The target was an archaeal acetolactate synthase.

Target sequence: MEVISMVVNDEFGVMQRIMGEFTRRKINVDTIVVGKCEMPGKSRVVLTVSDRKQAEWAVDSLQRLHDIIQVELVDESRQEAYALVGNTFGKARLIGSMEEVEKMLQATNPDRFIRAVSAI

Starting minibinder: MPIIESEKDAEFLQEKLKEYYEEALESEEGEIGRFYVNIDGEKYLVRMILDSDGELIANIKKVEQ

Structure prediction before any mutation:
């Protein structure tokens, strides 16, 4: 599982153009997180792809878009996985590496959950 | 805070999370407990933390290979 991080212009159509690069190449995106970042008027987008070569291909493609300020593959030491899990007795947040969170999700088997991967 | 070490069991983990959710309702923020669990032959340390917003966090760390 590879993690791509980018800083992008926060304008109409930018996310559609970004996701279009993955769609045209038939690259499946497993998780995606989008939010405000330290640069005014910009957003940070962090997404995961299972194949290293596809991730490298996507990064090369994204680097050529005018809307992309920065794009990189993110080393494991900069990554963090988390999940929000819920069941009848309450909610909890799981935090750890991708492997650690996945193992806990499998072992606890919550009624509902969302898993995400971020990076800084 | 007590530290509990046990072998992996999905039922054990589900019961621990339920217990700590209930404990969190009457706890102050900070680490409210920790325990070891084995999953698929790997040992994990789980730290149960109540944040300043009252959210329950399970911080998970693989202990050794």
């Amino acid at each position: 599982m590879e993690v791509i991080s980018m800083v992008v212009n926060d304008e109409f159509g930018v996310m559609q153009r970004i996701m279009g690069e993955f769609t045209r190449r038939k690259i499946n995106v497993d998780t995606i997180v989008v939010g405000k970042c330290e640069m005014p008027g910009k957003s940070r987008v962090v997404l995961t792809v299972s194949d290293r070569k596809q991730a490298e291909w996507a990064v090369d493609s994204l680097q050529r878009l005018h809307d992309i300020i920065q794009v990189e593959l993110v080393d494991e030491s900069r990554q963090e996985a988390y999940a929000l899990v819920g069941n009848t007795f309450g909610k909890a947040r799981l935090i750890g590496s991708m492997e650690e969170v996945e193992k806990m999700l499998q072992a606890t088997n919550p009624d509902r959950f969302i898993r995400a991967v971020s990076a800084i | 805070m007590p530290i509990i070490e046990s072998e992996k069991d999905a039922e054990f983990l589900q019961e621990k999370l339920k217990e700590y959710y209930e404990e969190a309702l009457e706890s102050e923020e900070g680490e409210i407990g920790r325990f070891y669990v084995n999953i698929d032959g790997e040992k994990y340390l789980v730290r149960m933390i109540l944040d300043s917003d009252g959210e329950l966090i399970a911080n998970i760390k693989k202990v050794e290979q």

Every structure and binding effect described here was computed rather than measured.

The binder with Q14T was predicted to be a comparable hit to the starting design, which remained the current lead. In the binder's first helix, Q14 had rested against target T108 and hydrogen-bonded to its backbone. Threonine kept that bond and leaned on target F89 instead, so a shorter polar residue apparently served as well.

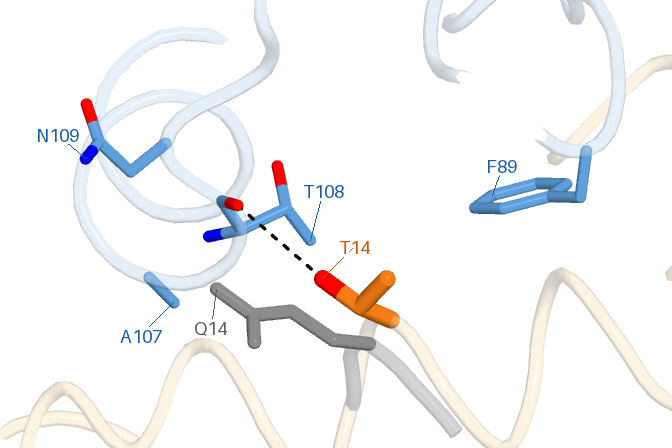
Binder Q14T beside target F89, A107, T108 and N109, with the old side chain in gray, the new one in orange and the target's residues in blue. These views use one predicted model apiece and draw its polar contacts as dashes; some don't hold up in repeat predictions, and the text doesn't count them.

When K18M and N59V were introduced into the current lead, predicted binding held steady, and neither was kept. Methionine at helix position 18 lay against target F89 as lysine had, while position 59, on the third strand, still only grazed target I95. Target R93 gained a salt bridge with binder D51 and a contact with binder I57, to no evident benefit.

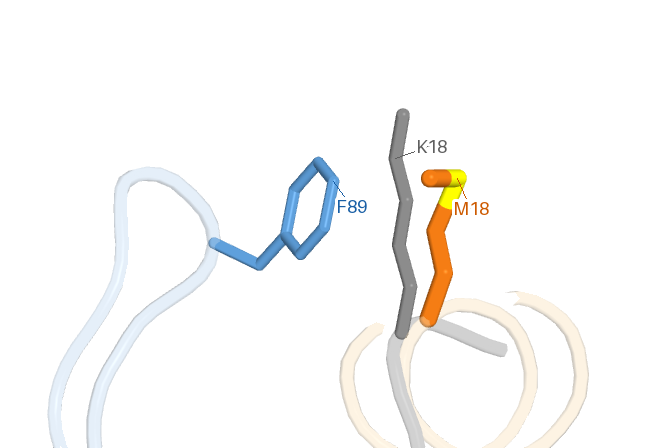
Binder K18M next to target F89.

K62R yielded a binder expected to grip the target about as firmly as the current lead. On the third strand, K62 had formed a salt bridge with target E99, besides touching target E100 and hydrogen-bonding to it through the binder backbone. Arginine preserved the E100 contacts but lost the bridge, suggesting that this ion pair mattered little. Lysine stayed.

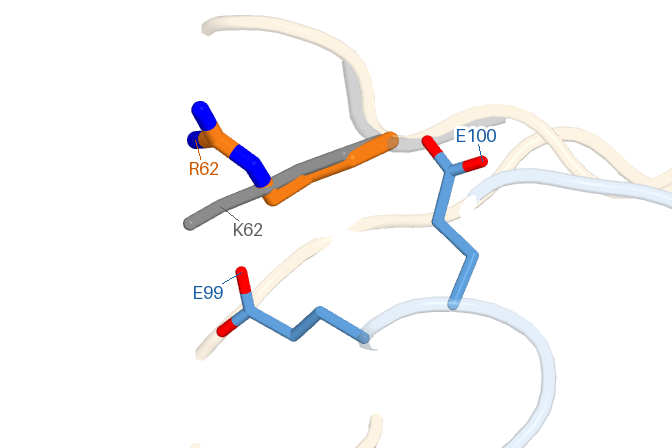
Binder K62R with target E99 and E100.

The mutant carrying Y21M and I57N was a stronger predicted hit and became the current lead. In the first helix, Y21 had touched target F89 and G90; the flexible methionine reached N87 and K91 as well. On the third strand, N57 lay against target I95 as isoleucine had. Elsewhere, binder Q14 gained a hydrogen bond to the target's A107 backbone, binder I39 met target M104, and binder K62 lost its salt bridge. A closer fit around the target's F89 loop may have helped, but neither substitution was tested alone.

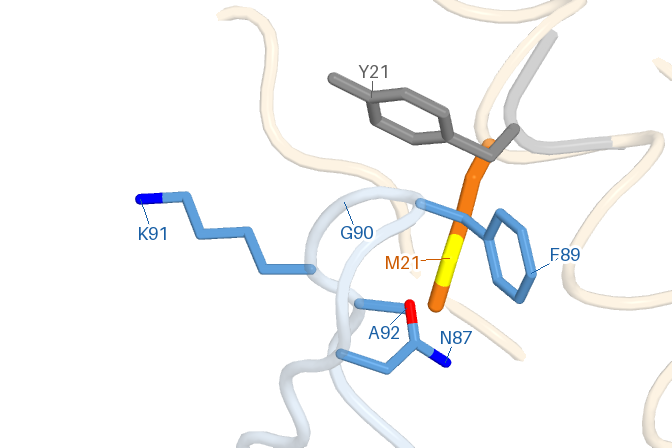
Binder Y21M among target N87, F89, G90, K91 and A92.

When N59Y was introduced, modelled binding improved, and the substitution was carried forward. Asparagine on the third strand had scarcely reached target I95, whereas tyrosine settled against it. The ring probably covered hydrophobic surface that a short side chain could not, consistent with the earlier valine also falling short of I95.

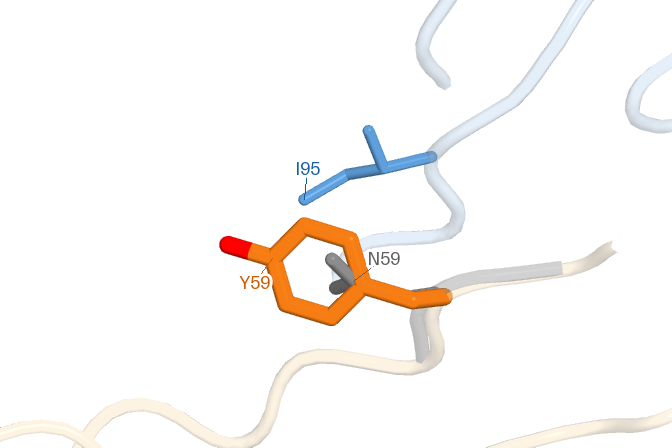
Binder N59Y beside target I95.

L13G with L56Y yielded a binder predicted to grip far less firmly than the current lead, and both were dropped. L13, in the first helix, had contacted target M104, A107 and T108. L56, on the third strand, had touched target A92 and paired with the backbone of R93. The mutant could not be placed reliably on the target, so its contacts were unknown. Glycine may have loosened the helix, tyrosine may have crowded the paired strands, or both.

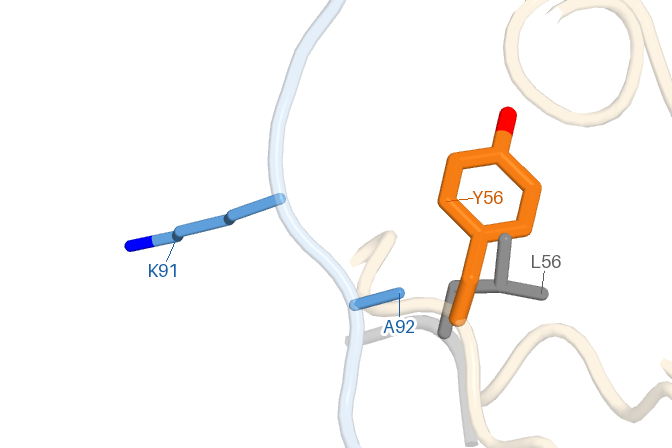
Binder L56Y with target K91 and A92.

The binder with I60V was computed to be a comparable hit to the current lead, which kept isoleucine. Valine preserved the third strand's backbone pairing with target I95 and the contacts with E100 and M104. Being a carbon smaller, it no longer reached target L94, though a new contact between binder Y44 and target M104 may have compensated.

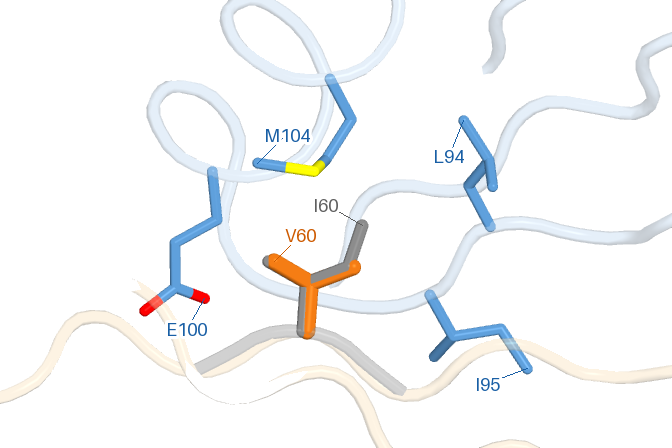
Binder I60V among target L94, I95, E100 and M104.

When L13A was introduced, predicted binding improved greatly, and this mutant became the current lead. Leucine had pressed against M104, A107 and T108 on the target's helix, and alanine only brushed them. However, binder F35 and V46 now met target M104, and binder K62 regained its salt bridge with target E99. Removing bulk plausibly let the binder's sheet sit closer to the target. Unlike the glycine tried earlier, alanine also favors helical structure.

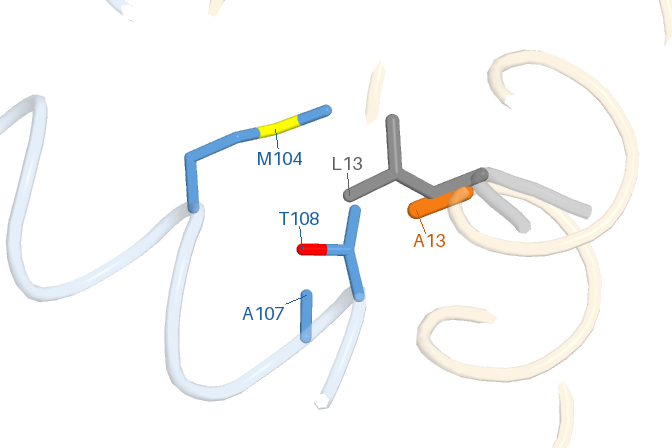
Binder L13A facing target M104, A107 and T108.

I60V, now in the A13 background, yielded a binder expected to grip about as firmly as the current lead. Valine again gave up target L94 while holding E100, M104 and the backbone pairing with I95. Either branched hydrophobic residue seemed adequate here, and I60 was retained.

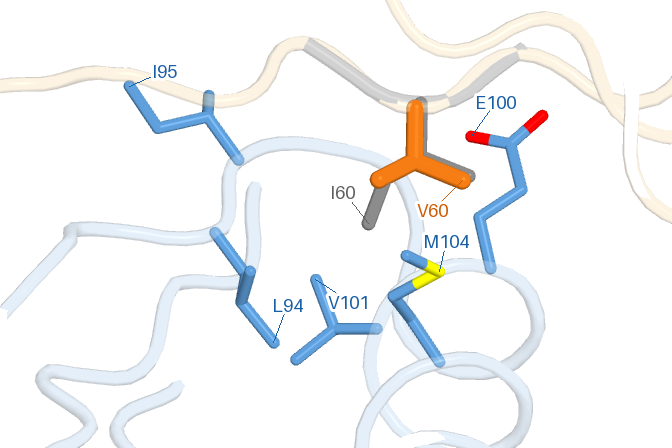
Binder I60V with target L94, I95, E100, V101 and M104.

The L17N mutant was a far weaker predicted hit than the current lead and was discarded. Both side chains touched target T108 from the first helix, but contacts elsewhere slipped: binder Q14, M21 and F35 let go of target A107, N87 and M104, respectively, although binder E22 gained target F89. Asparagine is polar and a poor helix former, so it probably disturbed the hydrophobic packing that positioned this helix.

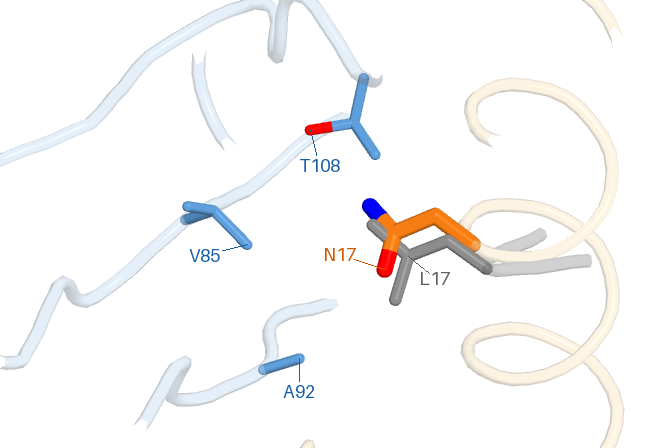
Binder L17N near target V85, A92 and T108.

When A58S was introduced, modelled binding declined sharply, so alanine stayed. Like alanine, serine paired the third strand with the backbones of target R93 and I95 and rested against L94. Binder N57 even gained a hydrogen bond to target R93. The contacts therefore did not explain the loss; one possibility was the cost of burying a hydroxyl without a partner.

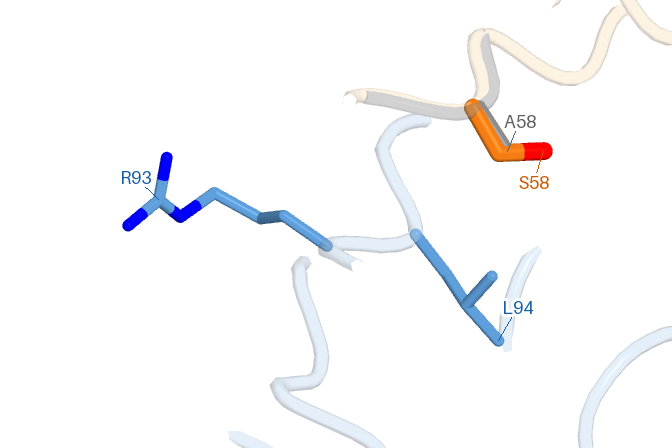
Binder A58S beside target R93 and L94.

L56R yielded a binder predicted to hold the target much less firmly than the current lead, and it was not kept. Arginine maintained leucine's contact with target A92 and backbone pairing with R93, and added hydrogen bonds to the target backbone at F89 and K91. Those bonds may not have repaid the cost of stripping water from a charged group at a site that suited leucine.

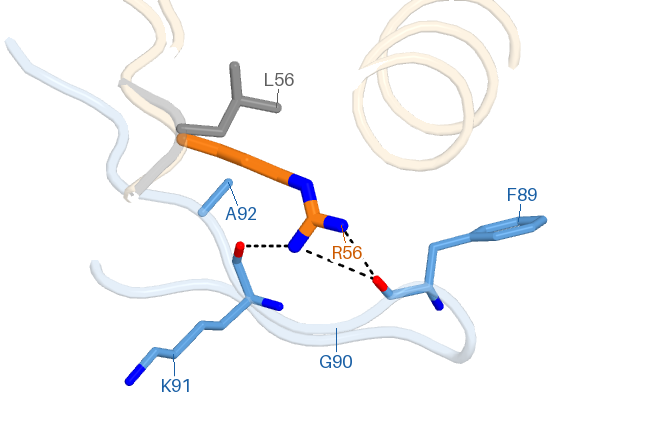
Binder L56R with target F89, G90, K91 and A92.

The binder with Y44K was a weaker computed hit than the current lead and was set aside. From the second strand, tyrosine had lain across target E100 and K103. Lysine made a salt bridge with E100 but lost K103. Binder I39 and V46 also parted from target A107 and M104, respectively, and binder D40 came near the like-charged target E99. The ring's broad packing seemed worth more than the new ion pair.

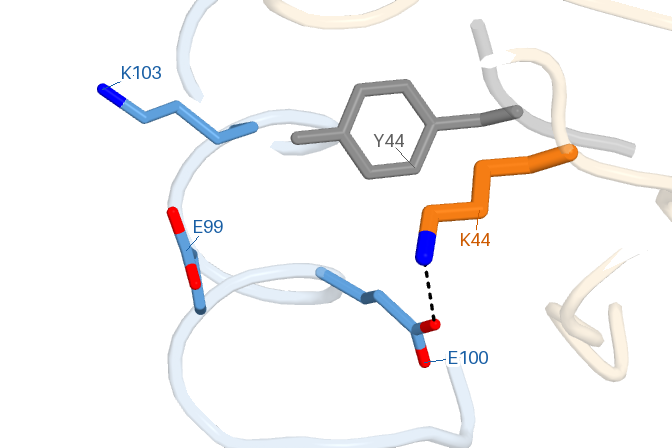
Binder Y44K near target E99, E100 and K103.

When K61E was introduced into the current lead, predicted binding was essentially unchanged, and lysine was retained. Either residue at this third-strand position made only glancing contact with target E100, which probably explained why reversing the charge mattered so little.

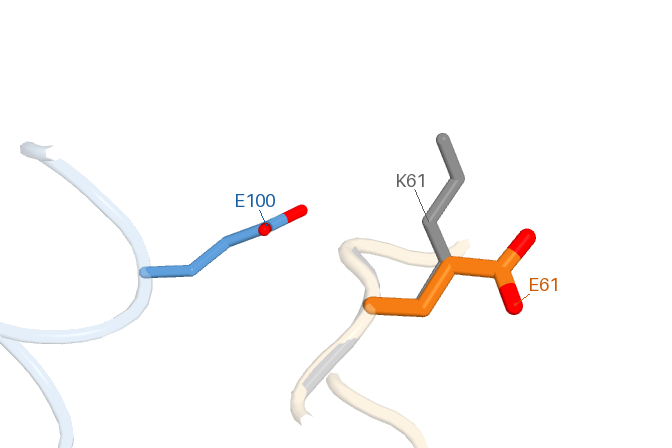
Binder K61E next to target E100.

M21W yielded a binder expected to grip less firmly than the current lead, so methionine stayed. Tryptophan hydrogen-bonded to the backbone of target F89 and touched F89 and G90, but lost methionine's contacts with target N87 and K91. Its footprint resembled that of the original tyrosine, suggesting that rigid rings followed this turn less well than a flexible chain.

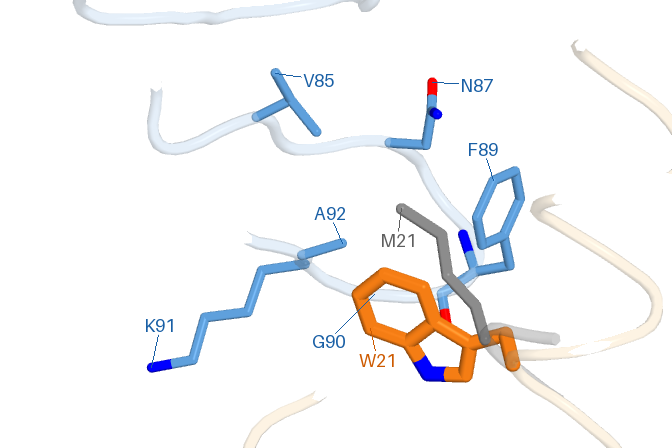
Binder M21W among target V85, N87, F89, G90, K91 and A92.

The mutant with A24E and N57I was predicted to be a weaker hit than the current lead, and neither substitution was adopted. Helix position 24 had no lasting target contact as either residue, and position 57 touched target I95 as both. Binder M21 shifted off target F89 and picked up G86 and A92, while the hydrogen bond from binder Q14 moved from target A107 to T108. The result hinted that N57 had contributed to the earlier gain, but an indirect effect of E24 could not be excluded.

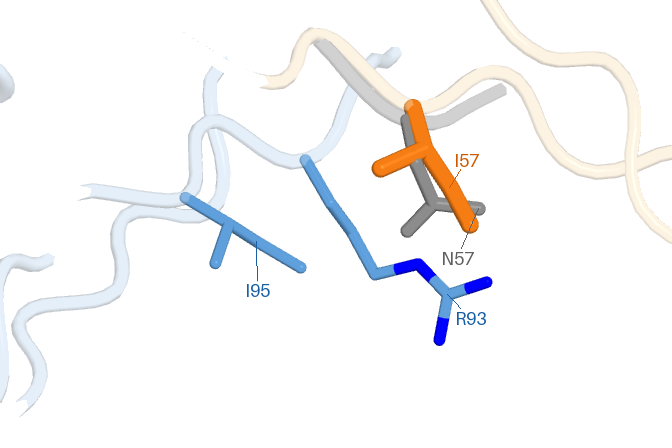
Binder N57I beside target R93 and I95.

When K16V and E22L were introduced, computed binding held steady, leaving the current lead in place. Both sat in the first helix, where position 16 made no consistent target contact before or after. Leucine at 22 settled onto target F89, which glutamate had only skimmed, and binder Q14 exchanged its hydrogen bond to the target's A107 backbone for bonds to those of T108 and N109. These added contacts brought no clear advantage.

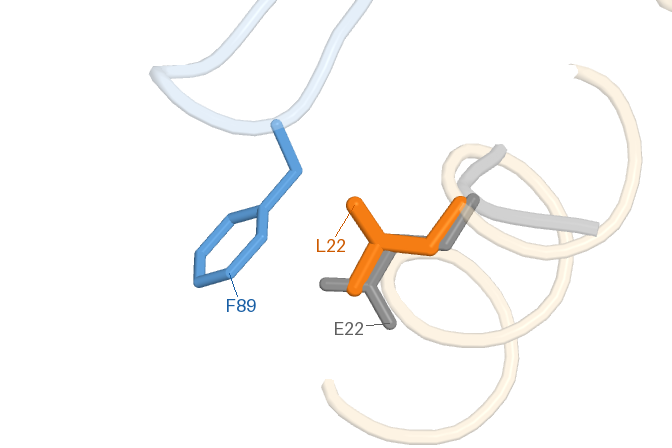
Binder E22L next to target F89.

K62N yielded a binder modelled to grip about as firmly as the current lead, and it was not carried forward. Asparagine lost the salt bridge with target E99 but kept the packing and main-chain hydrogen bond to E100. Binder D40 gained packing against target K103, and binder N57 a hydrogen bond to target R93. As with arginine, the bridge appeared dispensable.

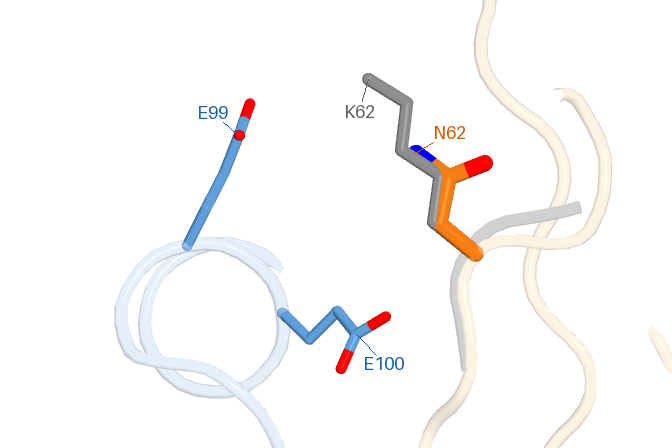
Binder K62N with target E99 and E100.

The binder with A58F was a far weaker predicted hit than the current lead and was rejected. Phenylalanine kept the backbone pairing with target R93 and I95 and touched A92 in addition to L94, while binder Q14 lost its hydrogen bond to target A107. Such modest changes hardly accounted for the drop. Taken with A58S, it suggested a tight, nonpolar space suited to a methyl group.

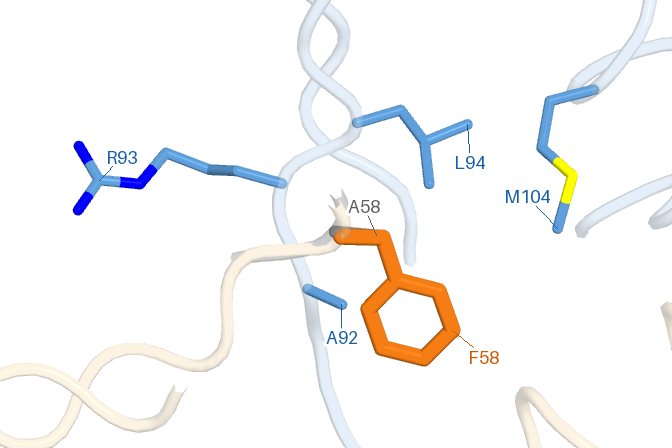
Binder A58F among target A92, R93, L94 and M104.

The best design overall carried L13A, Y21M, I57N and N59Y, and was predicted to bind far better than the starting design, with a confidently modelled interface.

Final sequence: MPIIESEKDAEFAQEKLKEYMEEALESEEGEIGRFYVNIDGEKYLVRMILDSDGELNAYIKKVEQ

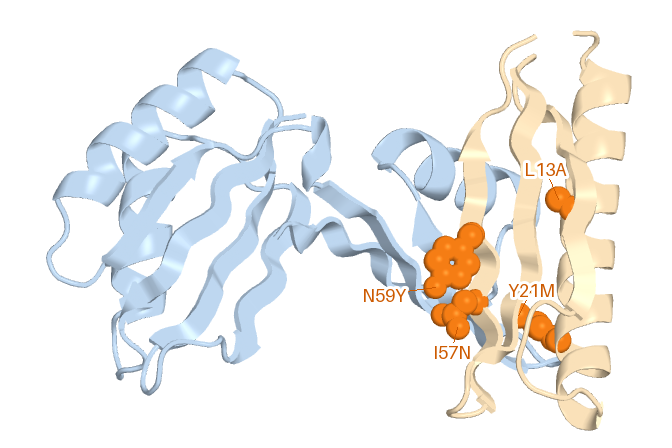
The whole final complex, with the target in pale blue, the binder in pale orange and the side chains that differ from the start as orange spheres.

The predictions favored a binder whose third strand paired with the backbone of target R93 and I95 through positions 56, 58 and 60. Along that strand they favored leucine at 56 against target A92, alanine at 58 against target L94, tyrosine at 59 over target I95, and isoleucine or valine at 60 against target E100 and M104. Asparagine at binder position 57 may have helped, though its effect was never isolated.

Against the target's helix, they favored a small alanine at binder position 13, a hydrophobic leucine at 17 and an aromatic tyrosine at 44, with binder F35 and V46 reaching target M104. At the target's F89 loop, flexible methionine at binder position 21 appeared to fit best. Binder positions 14, 16, 18, 22, 61 and 62 tolerated the substitutions tried.

The predictions disfavored asparagine at binder position 17, tryptophan at 21, lysine at 44, arginine at 56, and either a hydroxyl or a ring at 58, as well as the pairs L13G with L56Y and A24E with N57I. Overall, they rewarded nonpolar side chains sized to the available space more than added hydrogen bonds or salt bridges.